The starting design was an 83-residue helical minibinder directed at the ribosomal protein S18 acetylase RimI of Insolitispirillum peregrinum. All structures and binding effects described here were computed, not measured.

Target sequence: MSVMAGHLSGKGKAFGFPSPARPAERGAILRIAGWRLRPATRKDEGFLRTLYASLRAEELRPSGWSDQARADFCTSQFDLQHADWTRRYPLAQFLVIMDGERRIGRLYVDLSSSVVRLIDIGLLPDWQGKGIGSAVLRALQERAQAVGGQVGLSVLDDNLRALALYQRAGFVVSGQTGMHWQMVWQPAPLGA

Starting design: MKNLDDLFEFQLKVLKEAGFSEEEYELFKEQIKEVIKVLKKENITDEDIKLLKRMFVRELFKGAENPEEVKERVERVYKFIEK

Predicted structure:
Amino acid sequence: MSVMAGHLSGKGKAFGFPSPARPAERGAILRIAGWRLRPATRKDEGFLRTLYASLRAEELRPSGWSDQARADFCTSQFDLQHADWTRRYPLAQFLVIMDGERRIGRLYVDLSSSVVRLIDIGLLPDWQGKGIGSAVLRALQERAQAVGGQVGLSVLDDNLRALALYQRAGFVVSGQTGMHWQMVWQPAPLGA
Amino acid sequence: MKNLDDLFEFQLKVLKEAGFSEEEYELFKEQIKEVIKVLKKENITDEDIKLLKRMFVRELFKGAENPEEVKERVERVYKFIEK
Repeated sequence: MSVMAGHLSGKGKAFGFPSPARPAERGAILRIAGWRLRPATRKDEGFLRTLYASLRAEELRPSGWSDQARADFCTSQFDLQHADWTRRYPLAQFLVIMDGERRIGRLYVDLSSSVVRLIDIGLLPDWQGKGIGSAVLRALQERAQAVGGQVGLSVLDDNLRALALYQRAGFVVSGQTGMHWQMVWQPAPLGA
Repeated sequence: MKNLDDLFEFQLKVLKEAGFSEEEYELFKEQIKEVIKVLKKENITDEDIKLLKRMFVRELFKGAENPEEVKERVERVYKFIEK
């Protein structure tokens, strides 16, 4: 690991995660179709870095770079993402997706308002394509529907797999910011 | 390594638009500098530079929902990519 001791975002501050405003939601565990989602802690840092790098491996494979160069790039990118998102979503829940005691992915979500914000979902490669993403999405939609709210997200314009998933789930494009399409899902008006 | 120097300058412009504190900016600037140093030992193509710019920008501003201020900053950043 080429990350300096004391962490980049943690110079004068430890590697941390956002926390919901309501104390009862801190440490909350969600269950989705047999998978447990629990808050990330500092002990999950290594896993989250590995997950990030594994999801970037496909994009970086065409480069002829050494493994060390790829690792250093991913370390820098992870640090930037983590710092930006923890600052931008201070009331978010950064959750680790569990299969038993095995960490298999992450779900970052902001549930602080009636608009449920899906910040990111990522799964280790061996766990992709097994319906987990769809199950998580349905759970978020059910939560929003219970309070008459919406689910919102951003997706890269070239992430065709995620786009197809969201469209099948009833999300529609609501706007565009740079390389990201903004998408929204709204519950049925009759409260089905 | 003119291409990598241009990438570094691009990354600094993006960092300024991201809204980090001055302390965070300096820390990330130093980390980015070290990554550029590692990349100087690699055979970096024009396509690699394009990929690196895209990957750097997309890690910032994802889910930016603030209307006008954030939109303008994101648009400025994307104009840098086109150069």

Binder helices 2 and 3 covered a hydrophobic strip formed by target Trp65, Phe73 and Leu80, with binder Glu42 and Phe20 at its ends. Binder Glu59 hydrogen-bonded to target Tyr52 and Gln81, the following loop reached target Trp85 and Arg117, and helix 4 rested against target Thr177 to Met179. Each variant carried binder mutations and was compared with the parent sequence, the best design up to that point.

The first variant combined R58Y and K71E. Arg58 had paired with target Glu59 and touched Leu156, close to the like-charged Arg56; Lys71 had no stable contact. For predicted binding, the pair was detrimental. Tyr58 lay against target Leu156 and His180, and Glu71 grazed Gln176 and Thr177. Losing the salt bridge may have cost more than relieving the repulsion gained.

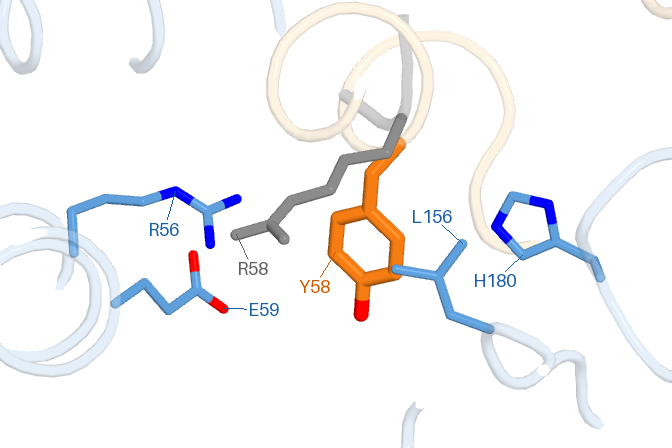
R58Y beside target Arg56, Glu59, Leu156 and His180, with the old side chain gray, the new one orange and target residues blue. These views use one predicted model apiece and draw its polar contacts as dashes; the description keeps to bonds found in a majority of the models.

R54V and K62S replaced residues that formed salt bridges with target Asp158 and Asp120, respectively. Relative to the parent sequence, computed binding was essentially unchanged, and neither was kept. Val54 still touched target Met179, while Ser62 made only faint contacts, suggesting that both bridges were dispensable.

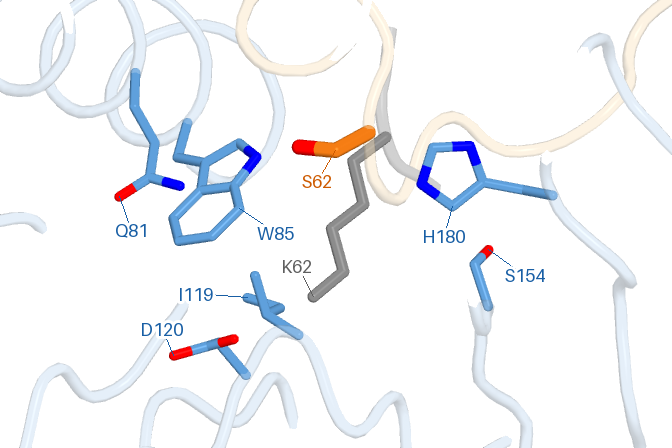
K62S with target Trp85, Ile119, Asp120 and His180.

F28Y and L52F came together. Phe28 had rested on target Asp79, Leu80 and Ala83, and Leu52 on Trp65 and Phe73. The modelled association seemed to deteriorate. Tyr28 lost target Asp79, whereas Phe52 added Leu60. Extra bulk may have fitted poorly at either position.

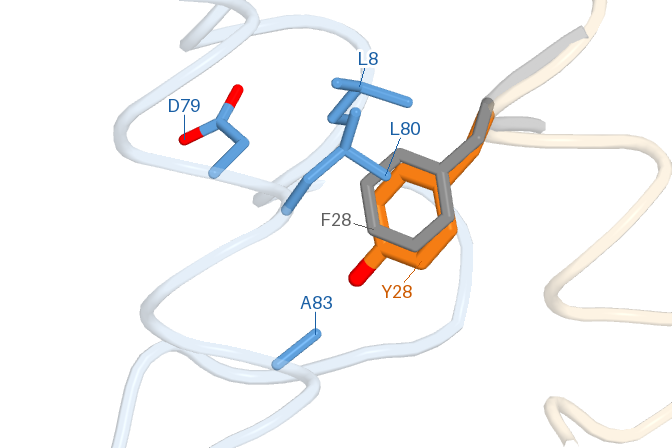
F28Y with target Asp79, Leu80 and Ala83.

F28L changed the same phenylalanine, alongside N66I at a loop position with no steady partner. With these in the binder, predicted affinity rose, and both were carried forward. Leu28 retained target Leu80, and Ile66 met Thr177. A smaller helix residue or the new nonpolar loop contact could have been responsible.

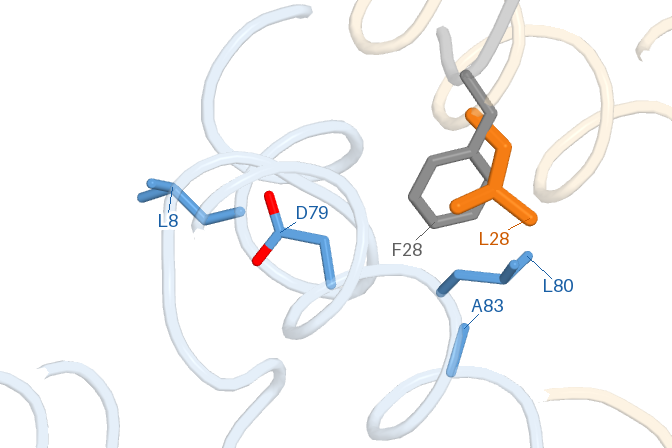
F28L with target Asp79, Leu80 and Ala83.

K62I and A64R altered the loop, where Lys62 touched target Trp85, His180 and Asp120, and Ala64 skimmed Arg117, Leu153 and Gln182. The target was predicted to be engaged less well than by the parent sequence. Ile62 kept both aromatic contacts without the salt bridge, and Arg64 only brushed target Gln182. Since that bridge had seemed dispensable, a long cation near target Arg117 was a plausible liability.

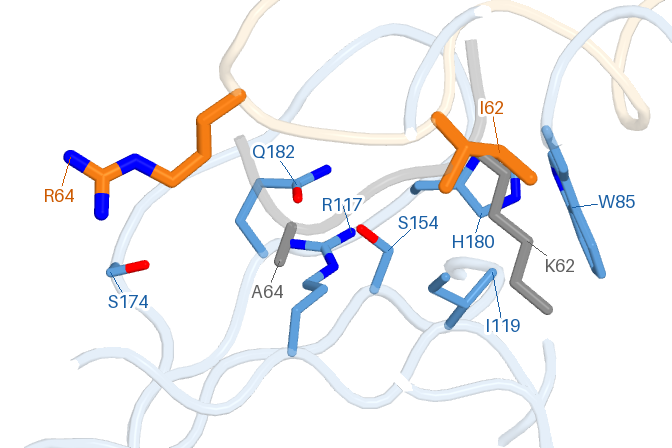
K62I and A64R with target Trp85, Arg117, His180 and Gln182.

L52M was paired with I81Y. Leu52 sat on target Trp65 and Phe73, while Ile81 scarcely reached Met179. The variant was predicted to be a superior binder and became the parent sequence. Met52 kept both aromatic partners, and Tyr81 lay against target Met179. Methionine's flexibility and tyrosine's reach may each have improved packing.

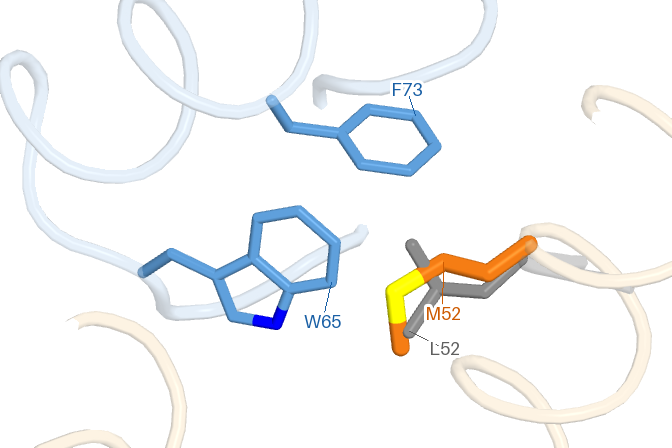
L52M with target Trp65 and Phe73.

F61H changed a residue whose backbone hydrogen-bonded to target Asp84. As far as predicted binding went, it was neutral and was not adopted. His61 had no lasting contact and several polar links elsewhere disappeared, so the phenyl ring apparently contributed little.

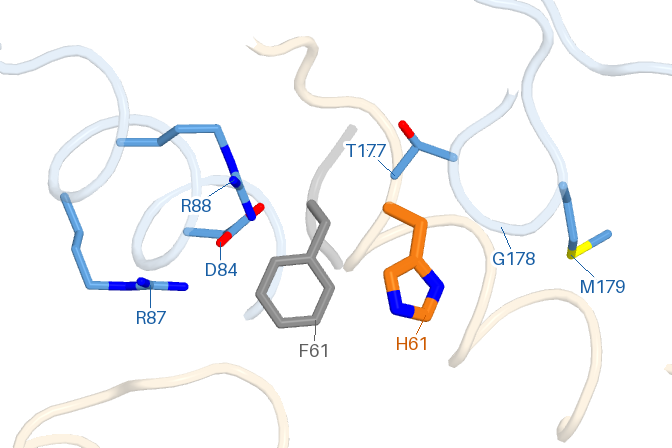
F61H with target Asp84, Arg87, Arg88 and Met179.

E59F replaced the glutamate that hydrogen-bonded to target Tyr52 and Gln81 and paired with Arg56. Against the parent sequence, computed binding deteriorated sharply. Phe59 contacted target Leu80, Gln81 and Trp85, but its ring could not replace the carboxylate's interactions, probably leaving polar target groups unsatisfied.

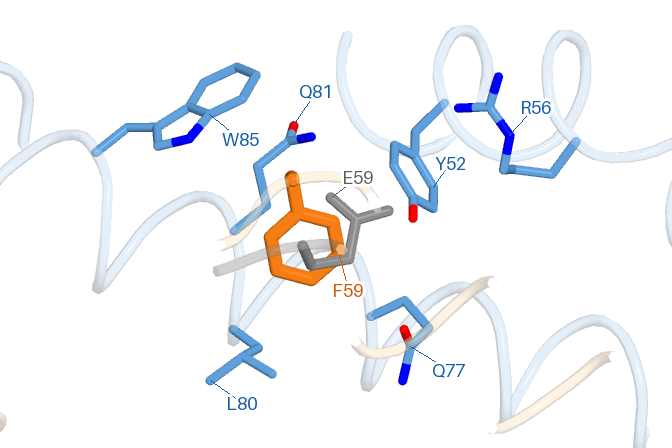
E59F with target Tyr52, Arg56, Gln81 and Trp85.

M55N was combined with F61P. Met55 had lain against target Arg56 and Phe73, with a backbone bond to Gln77, and the Phe61 backbone had bonded to Asp84. The modelled association appeared to weaken. The binder shifted, Asn55 hydrogen-bonded to target Glu59 while still touching Phe73, and Pro61 lost the Asp84 bond. Reduced nonpolar surface or a constrained loop could explain this.

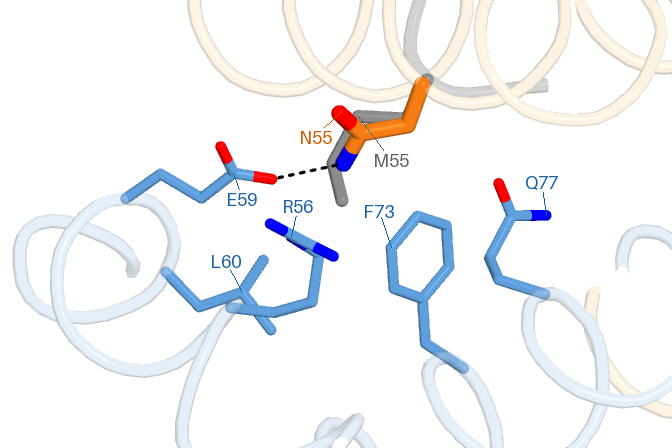
M55N with target Arg56, Glu59, Phe73 and Gln77.

A64P changed an alanine in glancing contact with target Arg88, Tyr89, Arg117, Ser154 and Gln182. On its introduction, predicted affinity rose, and it was retained. Pro64 nestled against target Arg117, Leu118, Gly152 and Leu153, with a backbone hydrogen bond to Tyr89. The compact ring probably filled space against these strands and may also have steadied the loop.

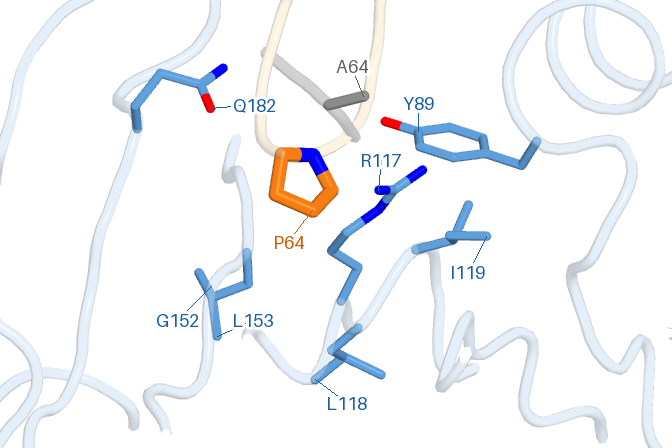
A64P with target Tyr89, Arg117, Leu118, Gly152 and Leu153.

F20Y added a hydroxyl to the ring lying among target Leu80, Ala83, Asp84 and Arg87. Predicted engagement of the target was far worse than with the parent sequence. Tyr20 made only marginal contacts, and binder Gly19 lost its backbone bond to target Arg87. The site apparently had no room for the polar extension.

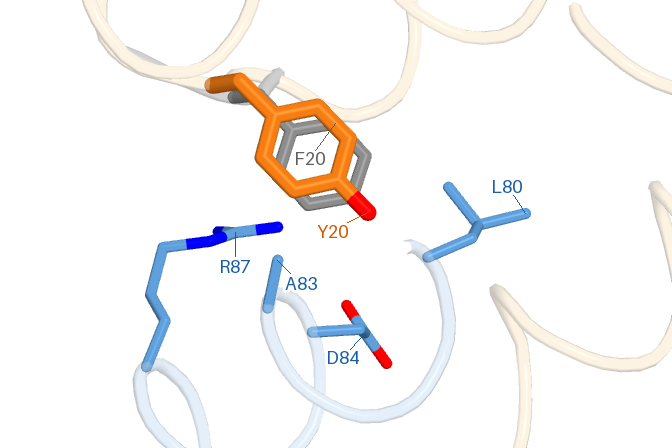
F20Y with target Leu80, Ala83, Asp84 and Arg87.

E24S and L27I lay in helix 2, where Glu24 grazed target Arg87 and Leu27 touched Lys11 and Phe15. The result was computed to be an equivalent binder and was not kept. Both new residues met target Phe15, and Ile27 also reached Ala14, suggesting a tolerant edge of the interface.

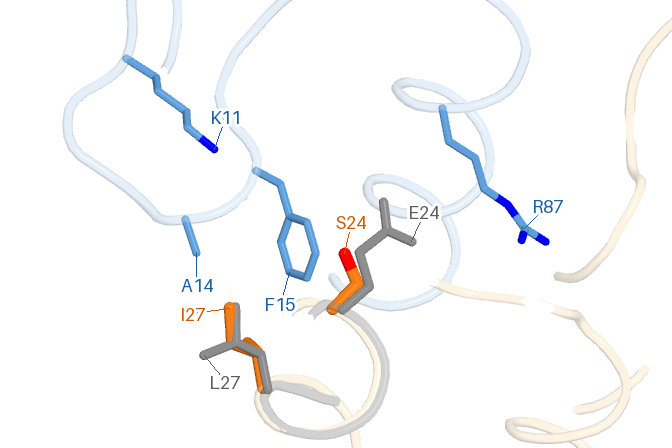
E24S and L27I with target Lys11, Ala14, Phe15 and Arg87.

E59F was next combined with K62M. Glu59 had engaged target Tyr52, Arg56 and Gln81, while Lys62 lay against Trp85 and His180, near Arg56. For predicted binding, the combination was strongly detrimental. Phe59 touched target Gln81 and Trp85, and Met62 kept the aromatic contacts. As with E59F alone, the missing carboxylate was the likely cause.

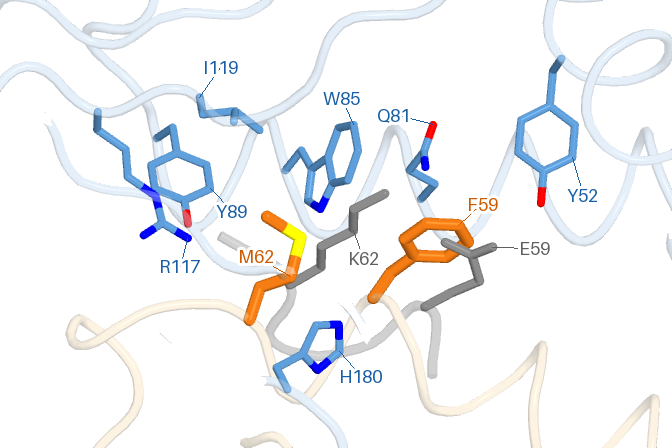
E59F and K62M with target Tyr52, Gln81, Trp85 and His180.

E42S and P64M affected separate loops. Glu42 had hydrogen-bonded to the side chain and backbone of target Ser66, and Pro64 had fitted against the strands around Arg117. Relative to the parent sequence, modelled binding deteriorated greatly. Ser42 hardly reached the target, and Met64 rested only on target Gln182. Both loops seemed to lose their hold, though their shares could not be separated.

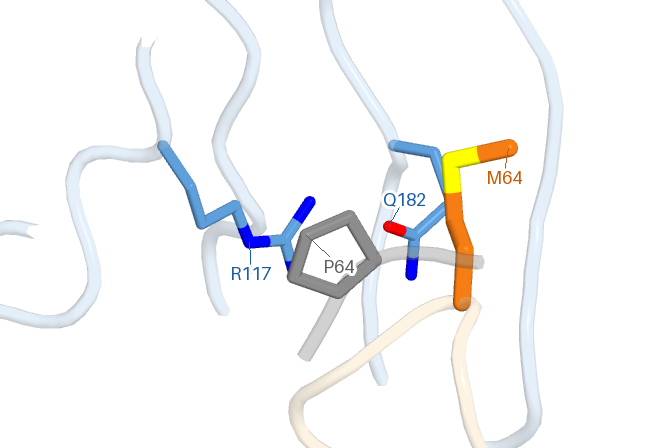
P64M with target Arg117 and Gln182, the old binder superimposed on the new pose.

F56V was paired with G63A. Phe56 had covered target Leu80, and the Gly63 backbone had bonded to Ser154 and Gln182. The computed association seemed to worsen. Val56 only brushed target Gln77, and Ala63 kept just the Ser154 bond. Valine was perhaps too short, or alanine less suited to the turn.

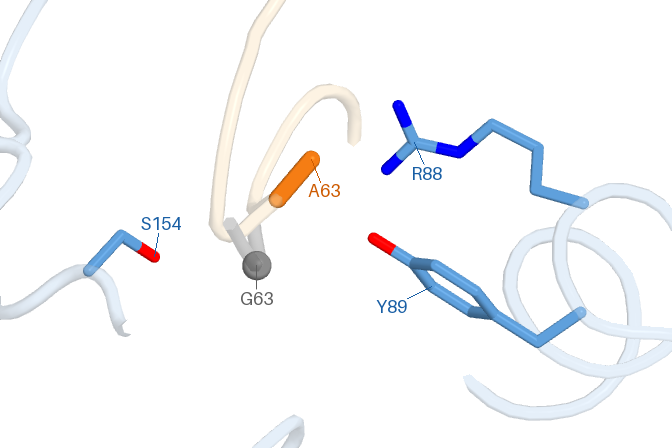
G63A with target Arg88, Tyr89 and Ser154.

M52W enlarged the residue on target Trp65 and Phe73. With tryptophan there, predicted affinity fell steeply. Trp52 kept both partners, but binder Val35 lost target Phe73, and binder Leu39 and Glu42 lost Trp65. The indole probably wedged its neighbours away, consistent with the earlier variant containing Phe52.

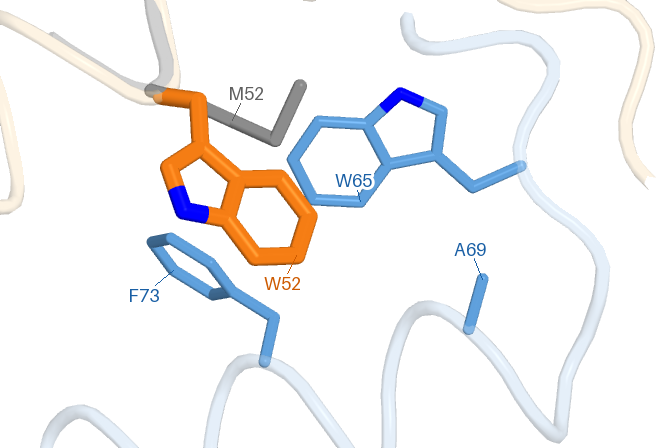
M52W with target Trp65, Ala69 and Phe73.

L28R and Q31T were made together. Leu28 had touched target Phe15, Leu80 and Ala83, and Gln31 had hydrogen-bonded to Asp79. In the prediction, the target was engaged worse than by the parent sequence. Arg28 formed a salt bridge with target Asp79, and Thr31 met Ser76. The new ion pair apparently did not repay the lost packing and hydrogen bond.

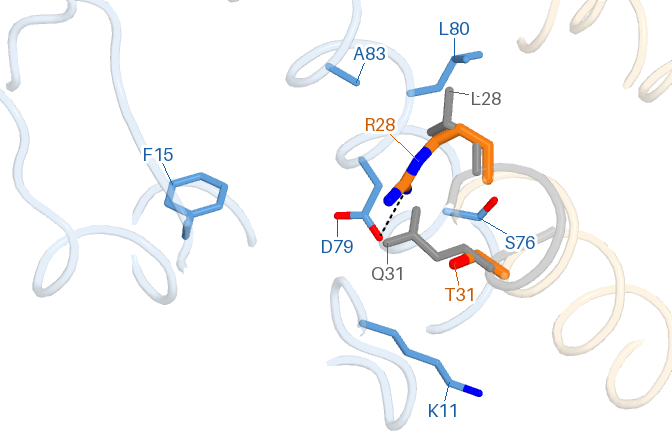
L28R and Q31T with target Phe15, Ser76, Asp79, Leu80 and Ala83.

The best design carried F28L, L52M, A64P, N66I and I81Y. It was predicted to bind far better than the starting design, with a confidently modelled interface.

Final design: MKNLDDLFEFQLKVLKEAGFSEEEYELLKEQIKEVIKVLKKENITDEDIKLMKRMFVRELFKGPEIPEEVKERVERVYKFYEK

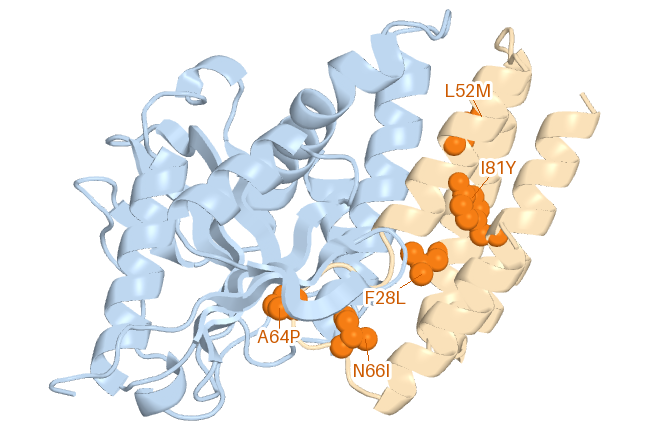
The final complex, with the target pale blue, the binder pale orange and side chains that differ from the start as orange spheres.

Single mutations gave the clearest guidance. The predictions favored glutamate at binder position 59 for target Tyr52, Arg56 and Gln81; phenylalanine at 20 for the helix face from target Leu80 to Arg87; proline at 64 against the target strands; and methionine over tryptophan at 52 for target Trp65 and Phe73. Paired mutations, less decisively, supported leucine at 28, glutamate at 42, arginine at 58, glycine at 63, and sizeable hydrophobic or aromatic side chains at 55, 56, 66 and 81. Binder positions 24, 27, 54, 61 and 62 each tolerated a change. The substitutions to avoid, by these predictions, were those that enlarged well-fitted side chains, traded the central polar network for an aromatic ring, or put polar groups in place of nonpolar packing.